Recognition of a phosphotransferase EIIA surface by a helical minibinder

A protein surface that mixes hydrocarbon, charged groups and exposed backbone sets a partner a double task: to cover the nonpolar atoms without depriving the polar ones of hydrogen bonds. The target here, the EIIA 2 component of a phosphoenolpyruvate-dependent sugar phosphotransferase system from Bifidobacterium, spreads such a surface across helices, strands and loops. All structures and binding outcomes described here come from computation rather than measurement.

Target sequence: MKRLMVWEPALAANDKHTLISSVAESLAQQGVVSFGEQDALVEALVAREDLGNTLIATNTAIPHATCPAVTEGAFVYVKLAEPLLDWSEGAAVDRFVFTVVPEQPSADDGEAVKRFFTSLADDAVLNVFSTGSQESVTQIFQ

Starting binder, 68 residues: DEKEVFIKVAKKIAKSGKNYEERRRNILLLLYDYGVYDDEYDEDYVQEIVDEALEQVFKEELKEKKKQ

Here is the predicted structure of the unmutated complex.
Amino acid sequence: MKRLMVWEPALAANDKHTLISSVAESLAQQGVVSFGEQDALVEALVAREDLGNTLIATNTAIPHATCPAVTEGAFVYVKLAEPLLDWSEGAAVDRFVFTVVPEQPSADDGEAVKRFFTSLADDAVLNVFSTGSQESVTQIFQ
Amino acid sequence: DEKEVFIKVAKKIAKSGKNYEERRRNILLLLYDYGVYDDEYDEDYVQEIVDEALEQVFKEELKEKKKQ
């Protein structure tokens, strides 16, 4: 799994679709998404979130998608300086752990995804993702 | 215990929905998406996790309402 950190970017996203688009573009720049196929990943992330939000804490979501455009599994941690109010009704969401995987993920990618998900059972881990410093998040973002 | 781990995660998901049906759907989707099921885990196993998580969350919410 590739791991990216986006901490309070200078050109901050102001809405859900803009954030998802910027994450897909970053992944394409890292070679995780096939060149010219970012829109397919954007559509997959939006479609999954539309089925049911992925909030794991009041300010934190774990948006994710399986998409053929993805060539290598990746996590992207995003902390926004200003929260999004349009991610989920009634919530101000400023922390995100994006997970994107190809349709045929490697065994190592599958293991990393399951380990990430089960780690959220630990309140200390979830607290770092939801309120931690950049340094603390980087330390648990193996 | 792996089942207890999944229940703990499911409880955290369950706190954000508007109503029972929305919370239940959110948990189910996330458990399936993250591979909580395989040949060893069937739909009954997943439903037990969901049922237990929702039961615990609603009991906790009732206690919080009584404090207010």

The binder's first helix lies along the target's Phe117, Thr118 and Ala121 and reaches the loop bearing Leu55 and Ile56. Its second helix meets the target's Arg48, Leu51, Ile62, His64 and Phe117. Each step makes substitutions in the current lead, the best binder so far, and is judged against it.

The first step, V5F in the first helix, makes predicted binding much weaker. Valine rests on the target's Thr118, whereas phenylalanine meets Ala121, and the binder's Leu30 loses touch with target residues Thr54 and His64. The ring may be too bulky to let both helices settle. Valine stays.

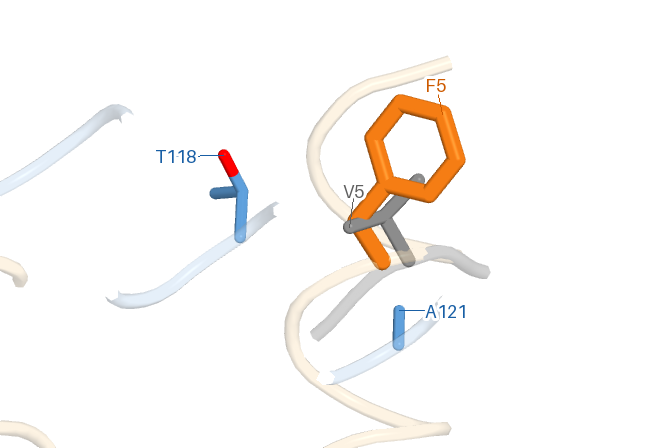
V5F is shown beside Thr118 and Ala121, with the old side chain gray, the new one orange and target residues blue. These views use one predicted model apiece and draw its polar contacts as dashes; the text follows the consensus of the predictions, so the two can differ.

E2Y, near the start of that helix, leaves predicted binding about the same. A salt bridge to the target's Lys114 gives way to a glancing contact with Thr118, suggesting that the ion pair contributes little. The substitution is dropped.

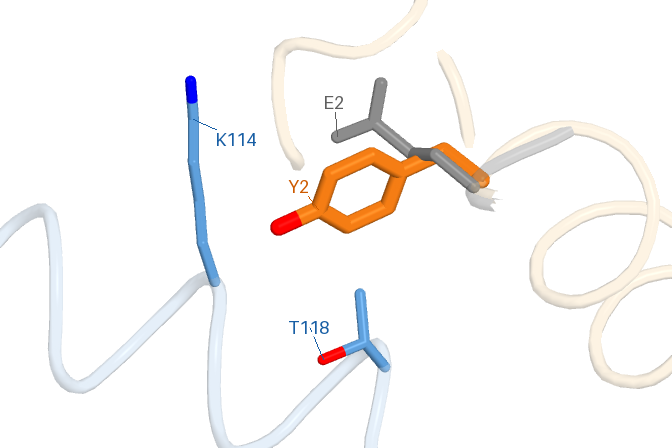
E2Y is shown with the target's Lys114 and Thr118.

With L31R in the second helix, the modelled interface deteriorates sharply. Leucine lies against the target's Phe117, but arginine finds no lasting partner, and the neighboring Leu30 parts from the target's Thr54 and His64. A charge probably suits this nonpolar setting poorly and may disturb the seating of the helix. Leucine is retained.

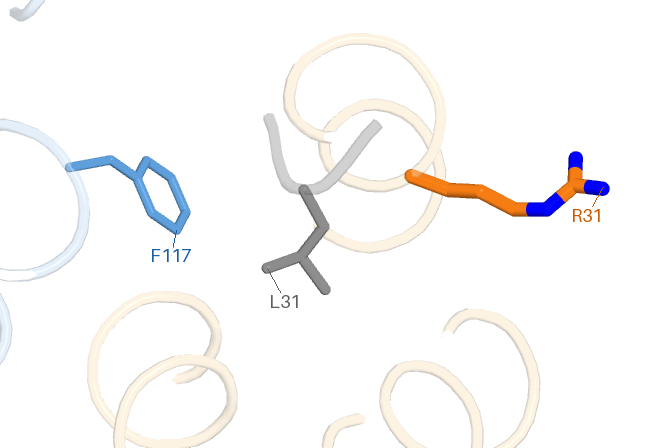
L31R appears beside the target's Phe117.

E2Q performs on a par with the current lead in silico and is set aside. The neutral amide gives up the bridge to the target's Lys114 and only grazes Thr118, again implying that the charge is dispensable.

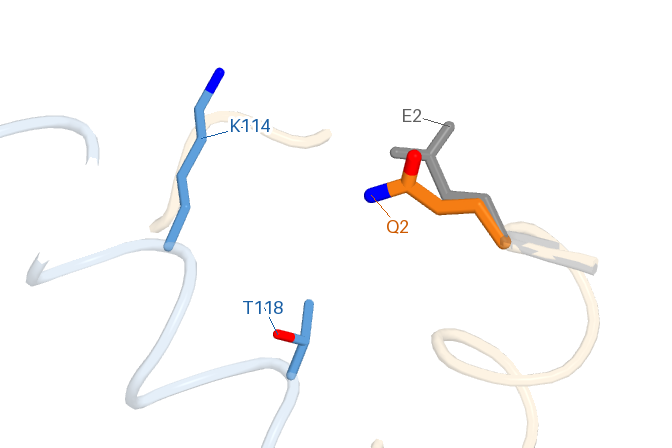
E2Q is drawn with target residues Lys114 and Thr118.

S16Q, at the end of the first helix, is predicted to stabilize the complex. Serine contacts only the target's Leu55, while glutamine extends along Leu55, Ile56 and Ala57 and hydrogen-bonds to the backbone of Thr58. Its length and polar tip plausibly suit a loop that offers both hydrocarbon and free peptide groups. This variant becomes the current lead.

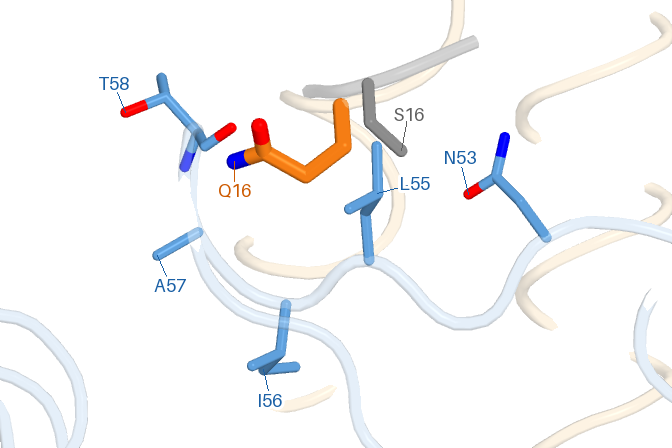
S16Q is shown with the target's Asn53, Leu55, Ile56, Ala57 and Thr58.

Y37F, in a binder loop, has no clear effect on predicted binding and is not kept. Neither ring engages the target consistently. The binder's Tyr34 gains contact with the target's Phe116 and a hydrogen bond to the Ile62 backbone, without evident benefit.

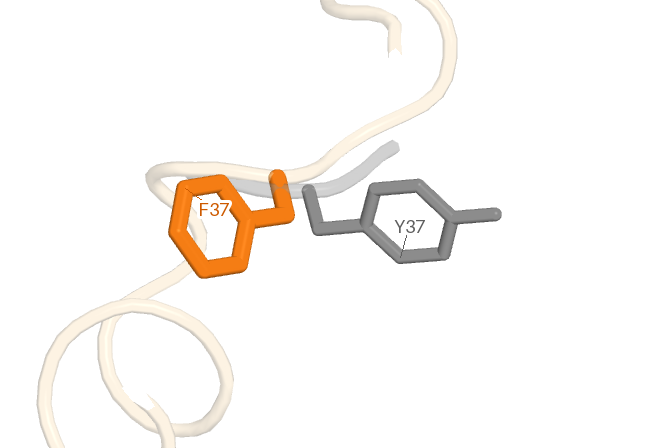
Y37F is shown with no target residue near enough to draw.

After V5I, the modelled interface is neither better nor worse, so valine remains. Isoleucine sits on the target's Thr118 as valine does, and a small increase in bulk appears tolerable.

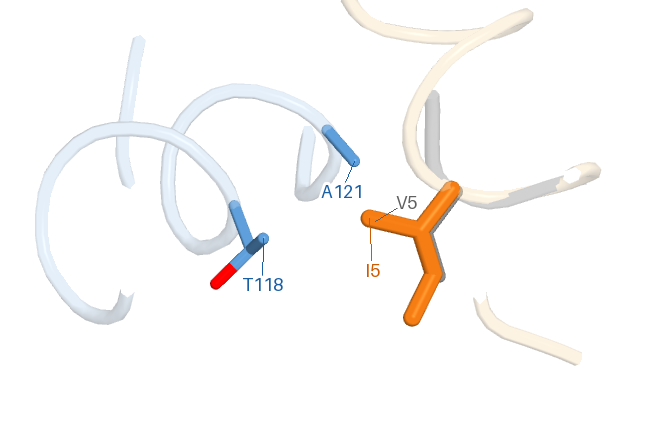
V5I appears with the target's Thr118 and Ala121.

Y41W, in the third helix, is expected to bind about as well as the current lead and is passed over. Tyrosine only brushes the target's Lys114 and tryptophan makes no persistent contact, as befits a peripheral position.

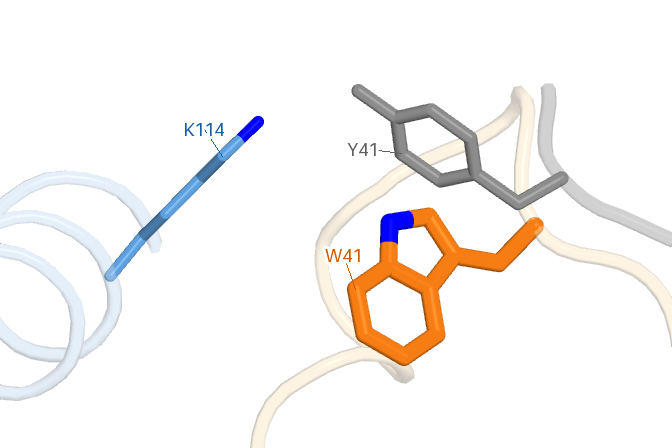
Y41W is drawn with the target's Lys114.

The L30M variant is expected to be a stronger binder. In the second helix, methionine keeps leucine's contacts with the target's Thr54, Ile62 and Phe117 and recovers one with His64, which was lost on adopting S16Q. The binder's Tyr34 also gains a hydrogen bond to that histidine. An unbranched, flexible chain probably follows this surface more closely, and Met30 is carried forward.

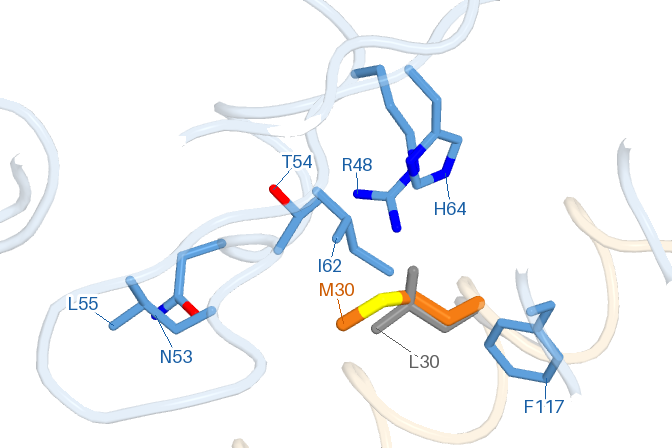
L30M is shown among target residues including Thr54, Ile62, His64 and Phe117.

Combining F6Y, V9I and K63E leaves predicted binding essentially unchanged. In the first helix, Tyr6 trades the target's Lys114 for Phe117, and Ile9 adds contact with the target's Thr118. Binder position 63 stays out of the interface. Losses elsewhere, including the hydrogen bond from Tyr34 to the target's His64, may offset the gains. The set is not adopted.

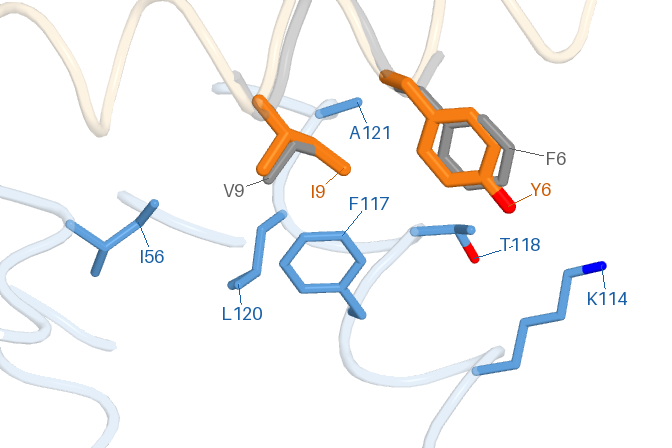
V9I and F6Y appear with target residues including Lys114, Phe117, Thr118 and Ala121.

The charge reversal E2K is predicted neither to stabilize nor to destabilize the complex. Position 2 lets go of the target's Lys114, which pairs with the binder's Asp38 instead, perhaps in compensation. Glu2 stays.

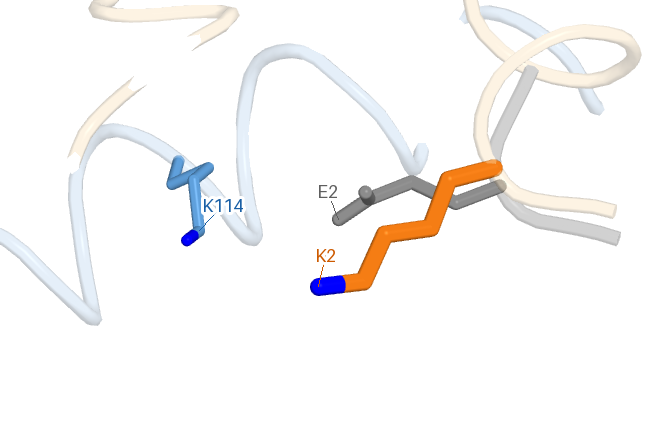
E2K is shown with the target's Lys114.

Y34A, in the second helix, roughly matches the current lead in silico. Tyrosine covers the target's Ile62, His64, Val113 and Phe117 and hydrogen-bonds to His64, whereas alanine touches only Phe117. The contacts do not explain why so large a loss is tolerated. The current lead keeps its tyrosine.

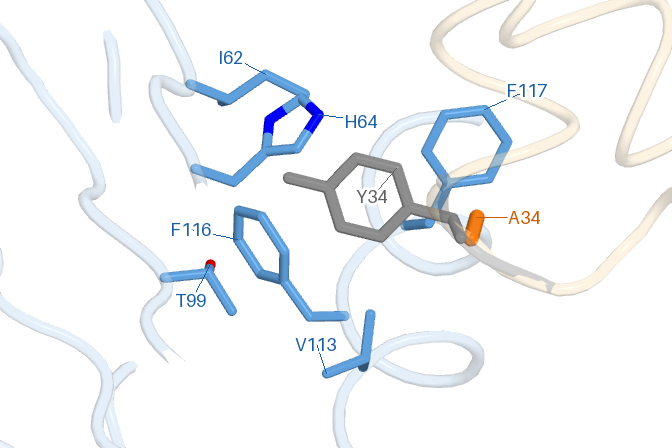
Y34A is drawn among target residues including Ile62, His64, Val113 and Phe117.

V9I alone makes no appreciable difference to predicted binding and is left behind. Isoleucine adds the target's Thr118 to valine's contacts with Phe117, Leu120 and Ala121, but the binder's Ile13 and Met30 come away from Phe117. The packing seems merely redistributed.

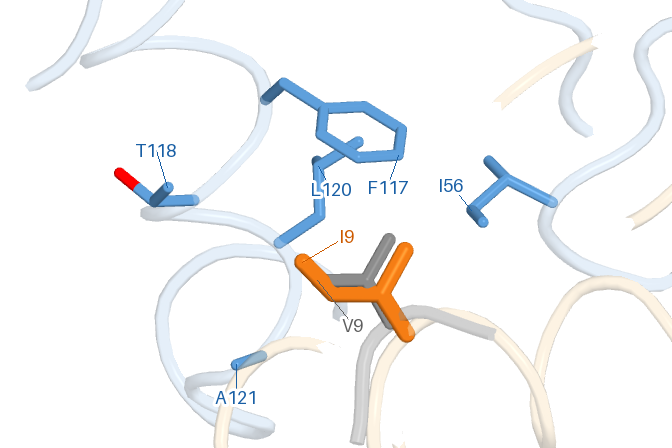
V9I is shown with the target's Ile56, Phe117, Thr118, Leu120 and Ala121.

V5I, now in the presence of Met30, again gives comparable predicted binding. Isoleucine holds the target's Thr118 but lacks the Ala121 contact that valine makes in this background. The current lead stands.

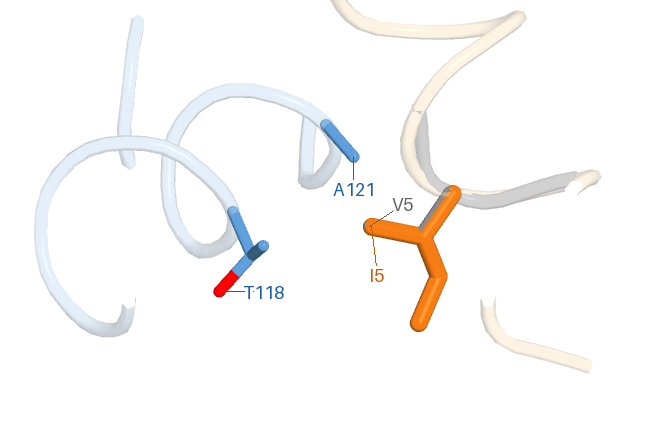
V5I is drawn beside target residues Thr118 and Ala121.

With K12N in the first helix, predicted affinity holds level. Asparagine preserves contact with the target's Leu126 and a hydrogen bond to the Leu120 backbone, but forfeits the Ile56 contact, the Ala121 backbone bond and the Asp123 salt bridge. The binder's Lys8 takes over that bridge, which may cushion the loss. Lys12 is retained.

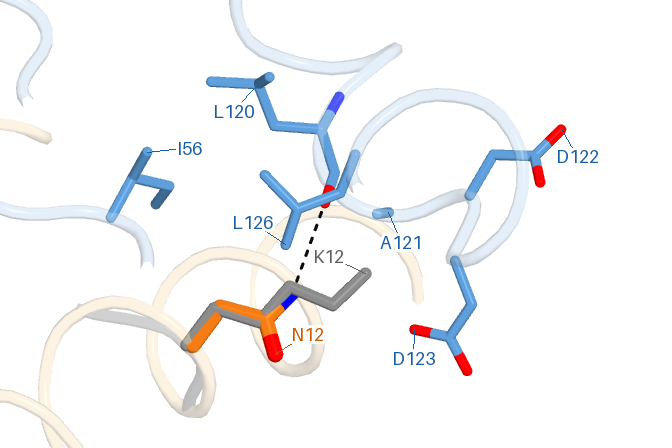
K12N appears with target residues including Leu120, Ala121, Asp123 and Leu126.

A variant combining F6Y, V36D and Y37F outperforms the current lead in silico. The ring at position 6 shifts from the target's Lys114 to Phe117 while staying on Thr118. In the binder's loop, Val36 skims the target's Phe117, whereas Asp36 lies just within reach of its Lys114; the binder's Phe37 has no regular partner. Aromatic packing and charge attraction may both help. F6Y and Y37F have each appeared in neutral steps, but V36D is never tested alone, so no single substitution can be credited. All three are carried forward.

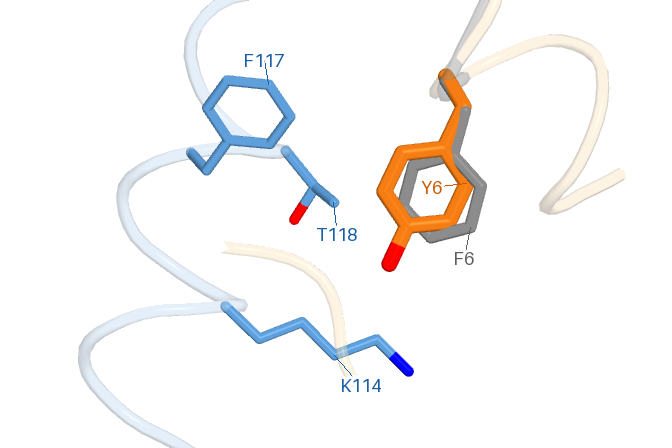
F6Y is shown with the target's Lys114, Phe117 and Thr118.

I13A, in the first helix, is expected to bind much as before and is not kept. Isoleucine lies on the target's Ile56 and Phe117, while alanine scarcely reaches Leu55 and Ile56. New contacts, such as the binder's Lys12 returning to Ile56, may compensate.

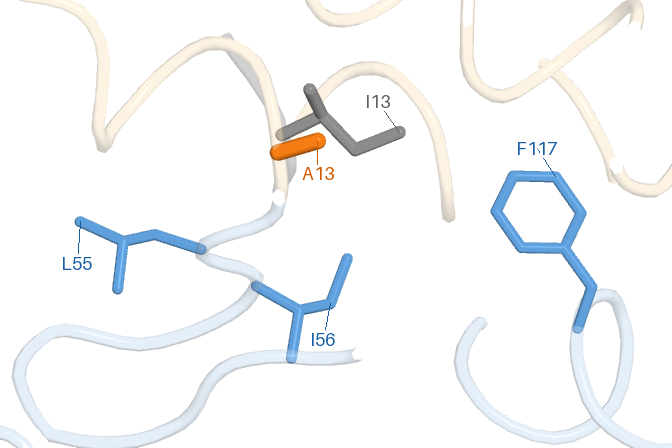
I13A is drawn with the target's Leu55, Ile56 and Phe117.

The modelled interface neither improves nor deteriorates with L29W in the second helix. Tryptophan meets the same target residues as leucine, Arg48 and Leu51, so its extra surface apparently goes unused. Leucine remains.

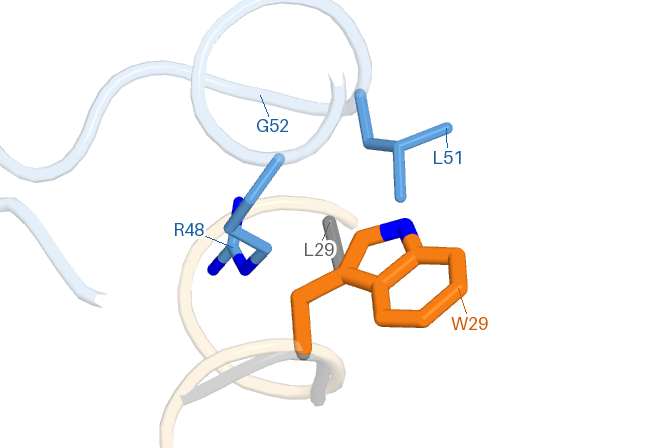
L29W appears beside the target's Arg48, Leu51 and Gly52.

Together, V5Q, K8M and K18L leave predicted binding about where it was and are not adopted. Gln5 spans the target's Thr118 and Ala121, and Met8 rests on that alanine as lysine does. In a binder loop, Leu18 abandons the salt bridge and backbone hydrogen bond to the target's Glu89. The effects may be individually small or may cancel.

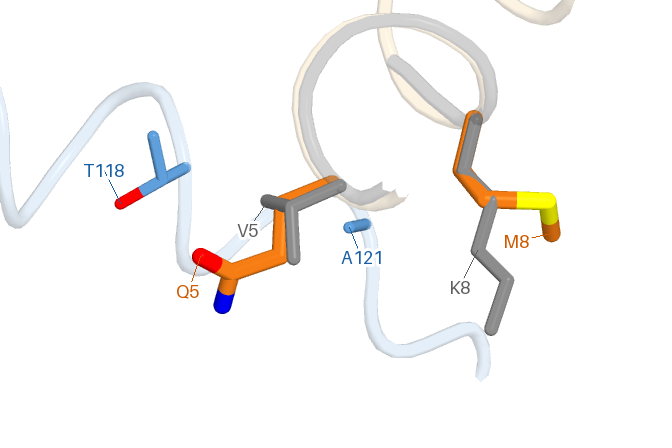
V5Q and K8M are shown with the target's Thr118 and Ala121.

The best design overall carries F6Y, S16Q, L30M, V36D and Y37F. Its interface is modelled with confidence, and its predicted binding is much stronger than that of the starting binder.

Final sequence: DEKEVYIKVAKKIAKQGKNYEERRRNILLMLYDYGDFDDEYDEDYVQEIVDEALEQVFKEELKEKKKQ

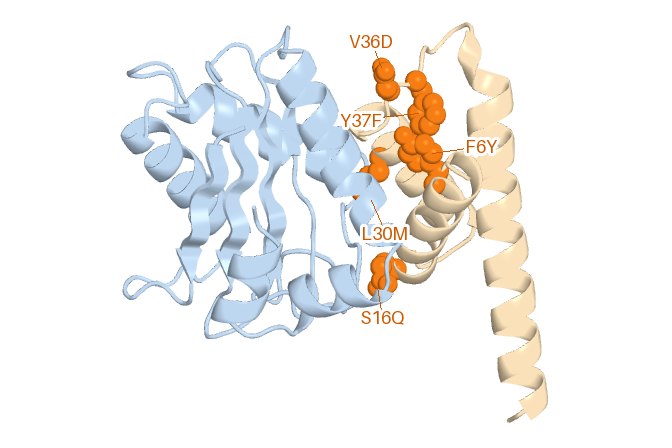
The whole final complex is shown with the target pale blue, the binder pale orange and the side chains that differ from the start as orange spheres.

For this target, the predictions favor a nonpolar cover over Phe117 and its neighbors, supplied here by binder residues Tyr6, Val9, Ile13, Met30, Leu31 and Tyr34. The clearest preferences are for a flexible hydrophobic chain at position 30, reaching the target's Ile62 and His64, and a long polar one at position 16, bonding to the backbone of the target's Thr58. Tyr6, Asp36 and Phe37 are supported only as a group.

The predictions argue against a bulky ring at binder position 5, where a compact aliphatic chain suffices, and against arginine in place of the hydrophobic Leu31. Extra bulk at positions 9, 29 and 41 brings no predicted gain. The salt bridges from positions 2 and 12 and the large side chains at 13 and 34 can each be given up separately at little computed cost, so even a well-connected residue need not be essential.